The target is the Shewanella protein described as DNA damage-inducible gene in SOS regulon, dependent on cyclic AMP and H-NS.

Target sequence: MAVITQFVVVRDGVEKMTFTSKKEADAYDKMLDIADSLIPFIDNAECGLDEATTEKLAFYFATHKDDLSSLLKGTSPNVATAPVKKAARKAAEND

Starting nanobody binder, numbered sequentially along the chain: QVQLQESGGGLVQPGGSLRLSCAASGSISGIISMGWYRQDPGKGRELVALIPSLGMTIYAGSVKGRFTISRDNAKNTVYLEMSSLKPEDTAVYYCNAVKILEDGSMEHFWGQGTQVTVSS

Predicted structure:
């Protein structure tokens, strides 16, 4: 007999995601807490972003927190790049 | 452990349309986000579109309004509908999945890439 156990992350009565491991569900719930904490942090940059854009950025940073941490430390992010020569970046800082 | 199978790339004329597909298989429990990146020769991968488990889609500014990401949860498949294609959209497109691990770290999985070429 097989029994399948599922753990559902719920926020404000809304089911967000289901996992087969309690530890995965707890980790996801903590990631959502991180995203919530990032919203006021991003707002403090005063870039004039609307609420929806700020929320998208917060979730993006939280989901990619390992890569973000690596970038902040000056190390290579987890995301692999194709074998390439490093390209000179032509950034238009004002536009 | 997570395997991503991309399809739908090809050669298309400017102004044309393509639909990319990415099917996820294997140990897919814990995947919290899927998306598409692209890579020009000699450059790093750049984000094109993300569809997190929460349904809040994210697009690069250069594709906003022309590309649409969607997900079929029953098939564990993510789609990228590309319209009004331009020569600068020419790149290898990579499917990405982000899996949250029990220690709270994130693991990335990548497909092999599918070539999209936009030229006359």

All structures and binding effects described here are computed predictions, and none has been measured.

The first mutant carries Ser29→Phe + Gly30→Leu + Ile32→Leu in the binder's CDR1 loop. The starting design has no reliable placement on the target, so the old residues have no assignable contacts. The combination is a predicted loss for binding. The mutant cannot be placed either, which leaves the loss without a structural explanation, and the starting sequence remains the working design.

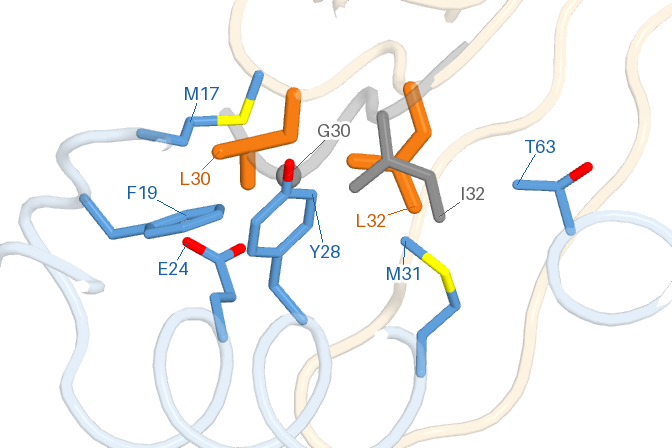
Ile32→Leu and Gly30→Leu, with old side chains in gray, new ones in orange, and target residues including Met17, Phe19 and Tyr28 in blue. Here and below, any dashes link polar atoms that lie close in one sampled model; only those that persist from model to model count as bonds in the text.

The next mutant pairs Leu54→Glu in CDR2 with Met106→Asn in CDR3, again with no known contacts for the old residues. Predicted binding is improved relative to the working design. A defined complex now appears. Binder Glu54 forms a salt bridge with target Lys16, hydrogen-bonds to target Tyr28 and rests against target Phe59, while binder Asn106 lies against target Asp66 and bonds to it through its own backbone. Polar partners may help fix the binder's orientation, although neither edit is tested alone. Both are carried forward.

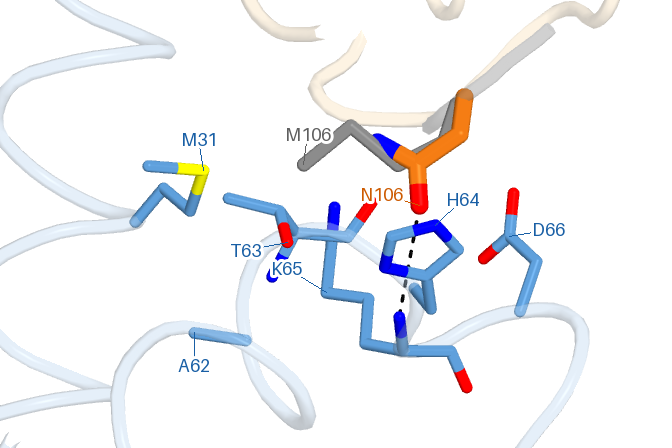
Met106→Asn, with target Met31 and the stretch from Ala62 to Asp66.

Gly30→Leu enlarges a binder residue that only grazes target Phe19 and Glu24. The predicted consequence is greatly weakened binding, and the edit is dropped. The binder no longer settles in a reliable position. Glycine fits tight spaces and adopts backbone angles that other residues resist, and either property could matter here.

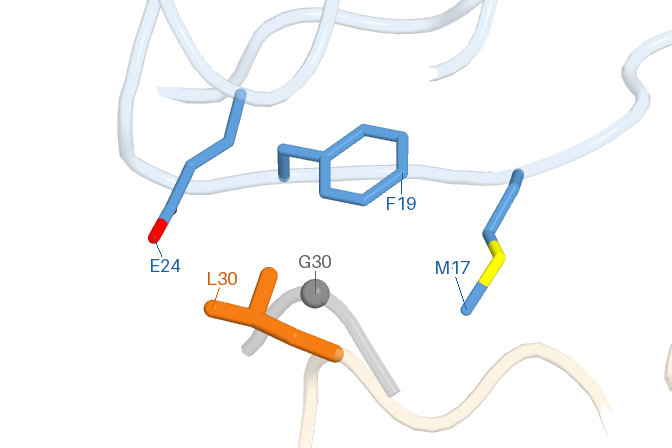
Gly30→Leu, with target Met17, Phe19 and Glu24.

Glu54→Ile removes the binder carboxylate that pairs with target Lys16 and Tyr28, on a side chain that also meets target Phe59. In the prediction, this seems not to matter for binding. Ile54 leans on target Lys16, binder Asn106 gains a hydrogen bond to the backbone of target Asp66, and binder Ile100 leaves target Phe19. The salt bridge thus appears replaceable, though the working design keeps Glu54.

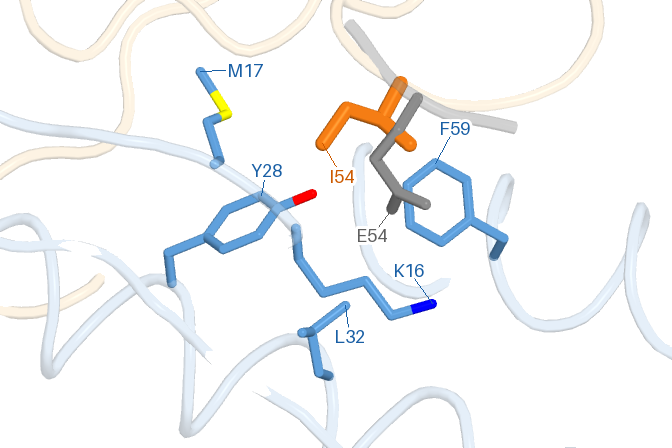
Glu54→Ile, with target Lys16, Tyr28 and Phe59.

In Ser29→Gly + Pro52→Asn + Ser53→Val, the old binder residues respectively hydrogen-bond to target Thr20, contact target Phe59 and contact target Met17. If these edits were made, binding would probably be about the same. Gly29 has no lasting contact, Asn52 and Val53 keep their predecessors' partners, and binder Met56 reaches target Phe59. The bonds to target Thr20 seem dispensable in this setting. The edits are not adopted.

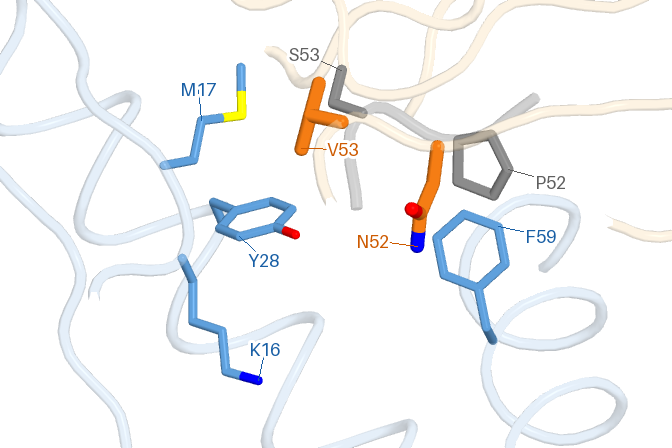
Ser53→Val and Pro52→Asn, with target Met17, Tyr28 and Phe59.

Ser53→Trp puts a large ring in place of the small binder side chain beside target Met17. The edit is predicted to be binding-neutral and is not kept. Trp53 still meets target Met17, as now does binder Glu54, which gives up its hydrogen bond to target Tyr28. The position apparently has room for bulk but draws no net benefit from it.

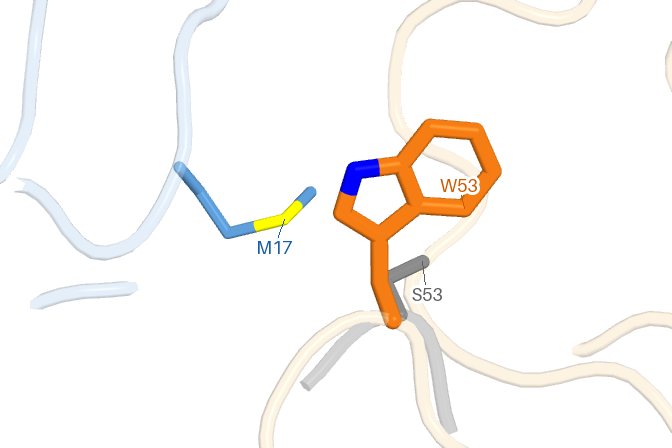
Ser53→Trp, with target Met17.

Glu54→Leu + Asn106→His alters both the binder residue that engages target Lys16, Tyr28 and Phe59 and the one that holds target Asp66. Computed binding is sharply weakened relative to the working design, which stands. No trustworthy complex remains. Since isoleucine is tolerated at binder position 54, suspicion falls on the histidine ring at 106, but the pair does not separate the two effects.

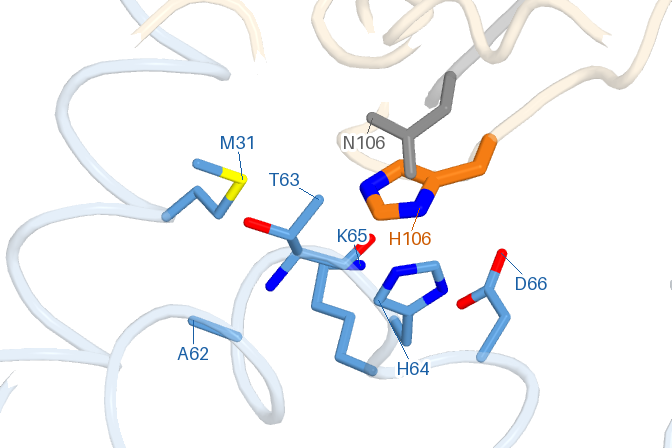
Asn106→His, with target Met31 and Ala62 through Asp66.

Gly30→Tyr + Thr57→Glu + Gly104→Tyr spans all three binder loops. Gly30 brushes target Phe19 and Glu24, while the backbones of Thr57 and Gly104 hydrogen-bond to target Lys56 and Lys65, respectively. The expected consequence is much weaker binding, so the set is discarded. The binder's position becomes uncertain. Swapping glycines for aromatic rings plausibly crowds the interface or distorts the loops, in line with the result for leucine at position 30.

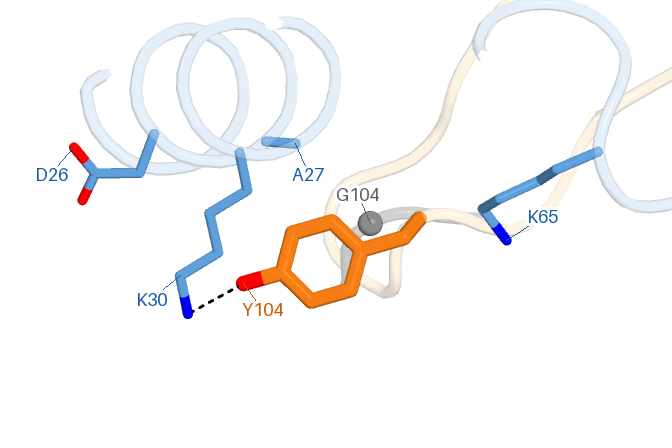
Gly104→Tyr, with target Asp26, Ala27, Lys30 and Lys65.

Gly30→Met + Leu101→Ser changes two lightly engaged binder residues, the first near target Phe19 and Glu24 and the second near target Ala27. As modelled, the pair seems to hurt binding, and it is set aside. No dependable contacts can be read. Even a flexible side chain may be too much at position 30, though the loss of Leu101 could also contribute.

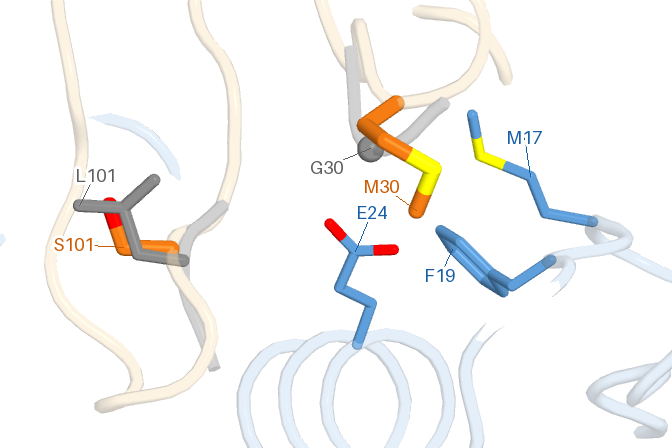
Gly30→Met and Leu101→Ser, with target Met17, Phe19 and Glu24.

The next mutant is Ile31→Leu + Ile100→Ser + Leu101→Gln. Binder Ile100 nestles among target Phe19, Ala27, Tyr28 and Met31, whereas binder Ile31 and Leu101 only skim target Met17 and Ala27, respectively. With these edits, binding would probably be severely compromised. The mutant has no well-defined docking and is not kept. A small polar serine would cover that hydrophobic patch poorly, which is a likely cause but not an isolated one.

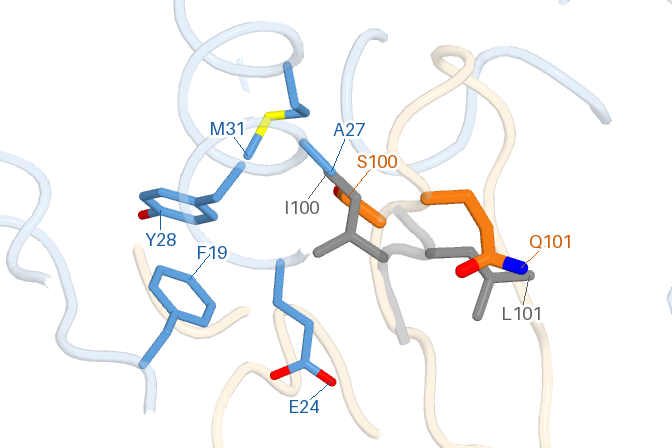
Ile100→Ser and Leu101→Gln, with target Phe19, Ala27, Tyr28 and Met31.

In Leu50→Gly + Ser53→Leu + His108→Tyr, the binder's old leucine lies against target Tyr60 and His64, its serine meets target Met17, and its histidine hydrogen-bonds to target Asp67. The set is computed to be binding-neutral. Gly50 makes no stable contact, Leu53 stays on target Met17, and Tyr108 spreads over target Asp67, Asn78 and Val79. Elsewhere in the binder, Asn106 gains a bond to the backbone of target Asp66, Glu54 loses its polar contacts, and Ile100 leaves target Phe19. Gains and losses may cancel, and the working design is unchanged.

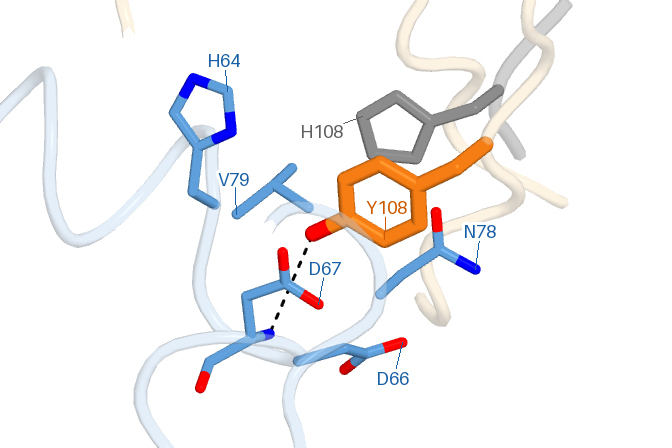
His108→Tyr, with target Asp67, Asn78 and Val79.

Ser29→Gly + Ser105→Asp replaces one binder serine that hydrogen-bonds to target Thr20 and another at the fringe of target Lys65 and Asp66. Predicted binding is far weaker than that of the working design, and the pair is dropped. The complex is no longer well defined. Because Gly29 is tolerated in an earlier combination, Asp105 is the likelier cause, perhaps through repulsion from target Asp66 or a disturbed loop shape.

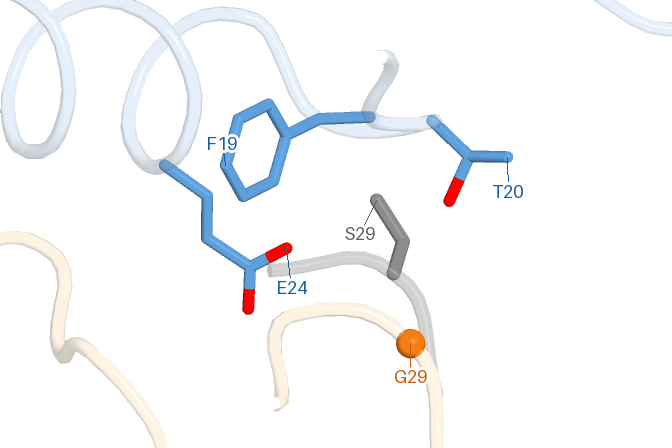
Ser29→Gly, with target Phe19, Thr20 and Glu24.

Gly104→Asp adds a charged side chain where the binder's backbone hydrogen-bonds to target Lys65. The computed consequence is weakened binding, so glycine stays. The mutant offers no reliable contacts to inspect. A backbone bond can still depend on residue identity, and CDR3 may need glycine to turn here, which would also fit the earlier mutant containing Tyr104.

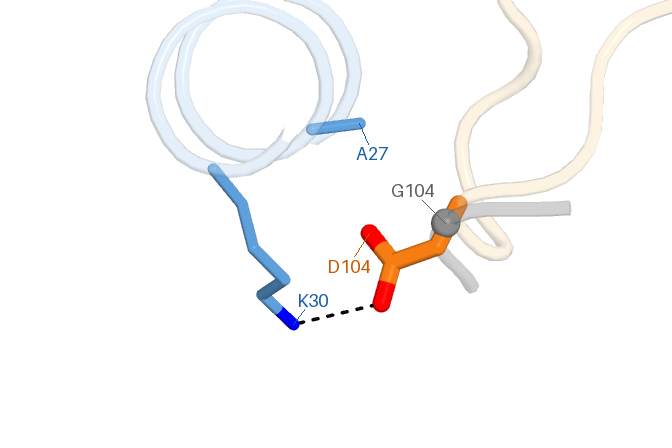
Gly104→Asp, with target Ala27 and Lys30.

Ser53→Thr + His108→Leu changes the binder residues that touch target Met17 and hydrogen-bond to target Asp67. The pair seems to make little difference to predicted binding and is not adopted. Thr53 keeps target Met17, Leu108 rests on target Val79, and binder Glu54 loses its bonds to target Lys16 and Tyr28. Nonpolar contact at position 108 may be able to stand in for the hydrogen bond.

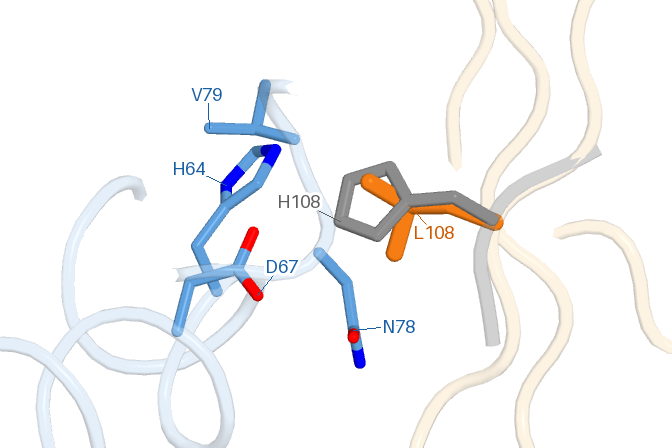
His108→Leu, with target His64, Asp67 and Val79.

Ser105→Leu acts on the binder serine that makes only glancing contact with target Lys65 and Asp66. If this edit were made, binding would probably be badly compromised. The binder cannot be placed with any certainty, and serine is retained. Both leucine and, in combination, aspartate fare poorly here, so the size of the residue or its role in shaping the loop is a better shared explanation than charge.

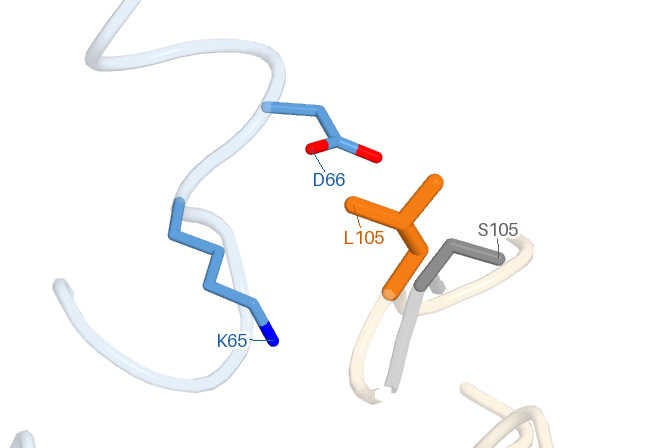
Ser105→Leu, with target Lys65 and Asp66.

Ser29→Asp + Ile100→Leu + Leu101→Val affects, in order, the binder's hydrogen bonds to target Thr20, its cover of target Phe19, Ala27, Tyr28 and Met31, and a faint contact with target Ala27. The combination is an expected loss for binding and is discarded. With no credible complex, contacts cannot explain the result. The hydrophobic patch may be sensitive to side-chain branching, or Asp29 may sit unfavorably near target Glu24.

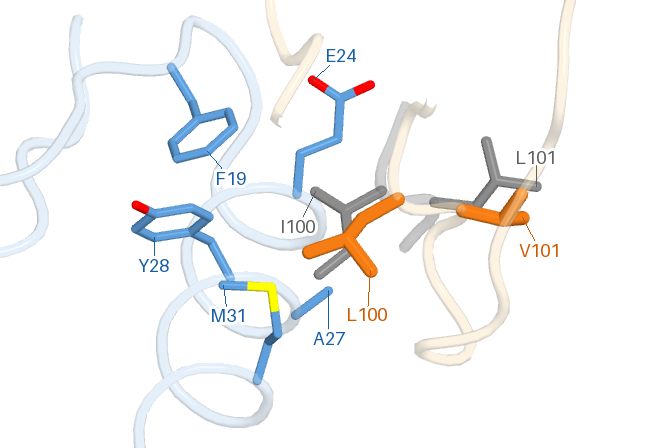
Ile100→Leu and Leu101→Val, with target Phe19, Ala27, Tyr28 and Met31.

Asn106→Gln lengthens by one methylene the binder residue that lies against target Asp66 and bonds to it through the main chain. Modelled binding is improved relative to the working design. Gln106 keeps those contacts, adds packing against target Lys65, and hydrogen-bonds to the backbone of target Ala62, Thr63, Lys65 and Asp66, although binder Ile100 leaves target Phe19. The longer amide, able both to donate and to accept hydrogen bonds, probably reaches backbone groups that asparagine cannot. Gln106 joins the working design.

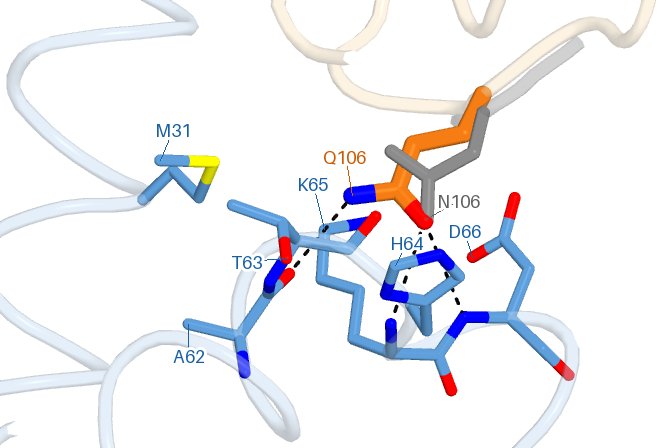
Asn106→Gln, with target Ala62, Thr63, His64, Lys65 and Asp66.

Pro52→Ile + Met56→Trp + Thr57→Glu remodels the binder's CDR2, where Pro52 touches target Phe59, Met56 lies along target Lys56, and the Thr57 backbone bonds to that same lysine. The predicted consequence is greatly strengthened binding, and all three edits are kept. Ile52 contacts target Phe59, Tyr60 and Thr63, Trp56 covers target Ala52, Glu55, Lys56 and Phe59, and Glu57 preserves the backbone bond.

Other binder residues adjust. Ser53 trades target Met17 for a hydrogen bond to target Tyr28, His108 settles against target Asp67, and Trp110 reaches target Ala82, while Leu50 and Ile100 lose target Tyr60 and Tyr28, respectively. Broader hydrophobic coverage of the target's helical surface is the likely source of the gain, but no single edit can be credited.

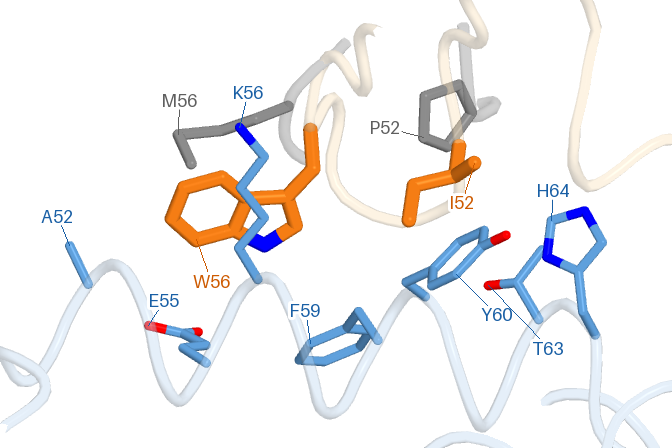
Met56→Trp and Pro52→Ile, with target Ala52, Glu55, Lys56, Phe59, Tyr60 and Thr63.

This mutant is the best design overall, with a confidently modelled interface and predicted binding far better than at the start. It differs from the starting binder by Pro52→Ile + Leu54→Glu + Met56→Trp + Thr57→Glu + Met106→Gln.

Final sequence: QVQLQESGGGLVQPGGSLRLSCAASGSISGIISMGWYRQDPGKGRELVALIISEGWEIYAGSVKGRFTISRDNAKNTVYLEMSSLKPEDTAVYYCNAVKILEDGSQEHFWGQGTQVTVSS

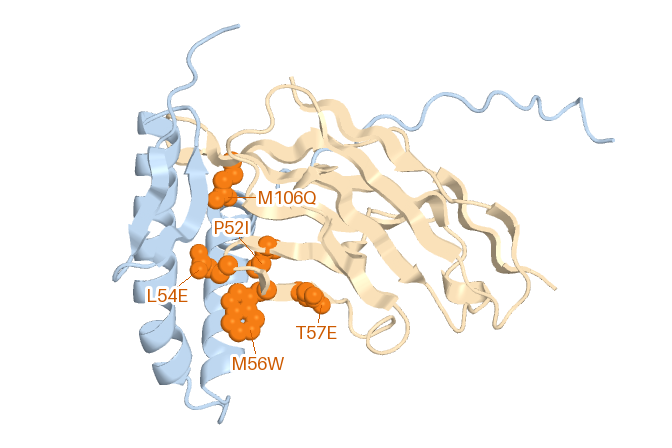
The whole final complex, with the target in pale blue, the binder in pale orange and side chains that differ from the start as orange spheres.

Against this target, the predictions favor a binder that combines hydrophobic coverage with well-placed hydrogen bonds. In CDR2, they favor Ile52 and Trp56, introduced together with Glu57, over the helical face around target Lys56 and Phe59. In CDR3, they favor glutamine at 106, long enough to reach the target backbone between Ala62 and Asp66, and probably isoleucine at 100 against target Ala27 and Met31. Binder Ile32 and Ile58 add nonpolar contact in the final model, and the binder's framework residues Tyr37, Arg45, Tyr94 and Trp110 meet the target loop from Val79 to Val84.

Binder positions 53, 54 and 108 are more permissive, accepting polar or hydrophobic side chains with little predicted change in the combinations tried. The predictions argue against enlarging binder Gly30, Gly104 or Ser105 and, less directly, against replacing Ile100. Those small residues make little contact with the target, yet they appear to provide the clearance or loop shape on which the rest of the interface depends.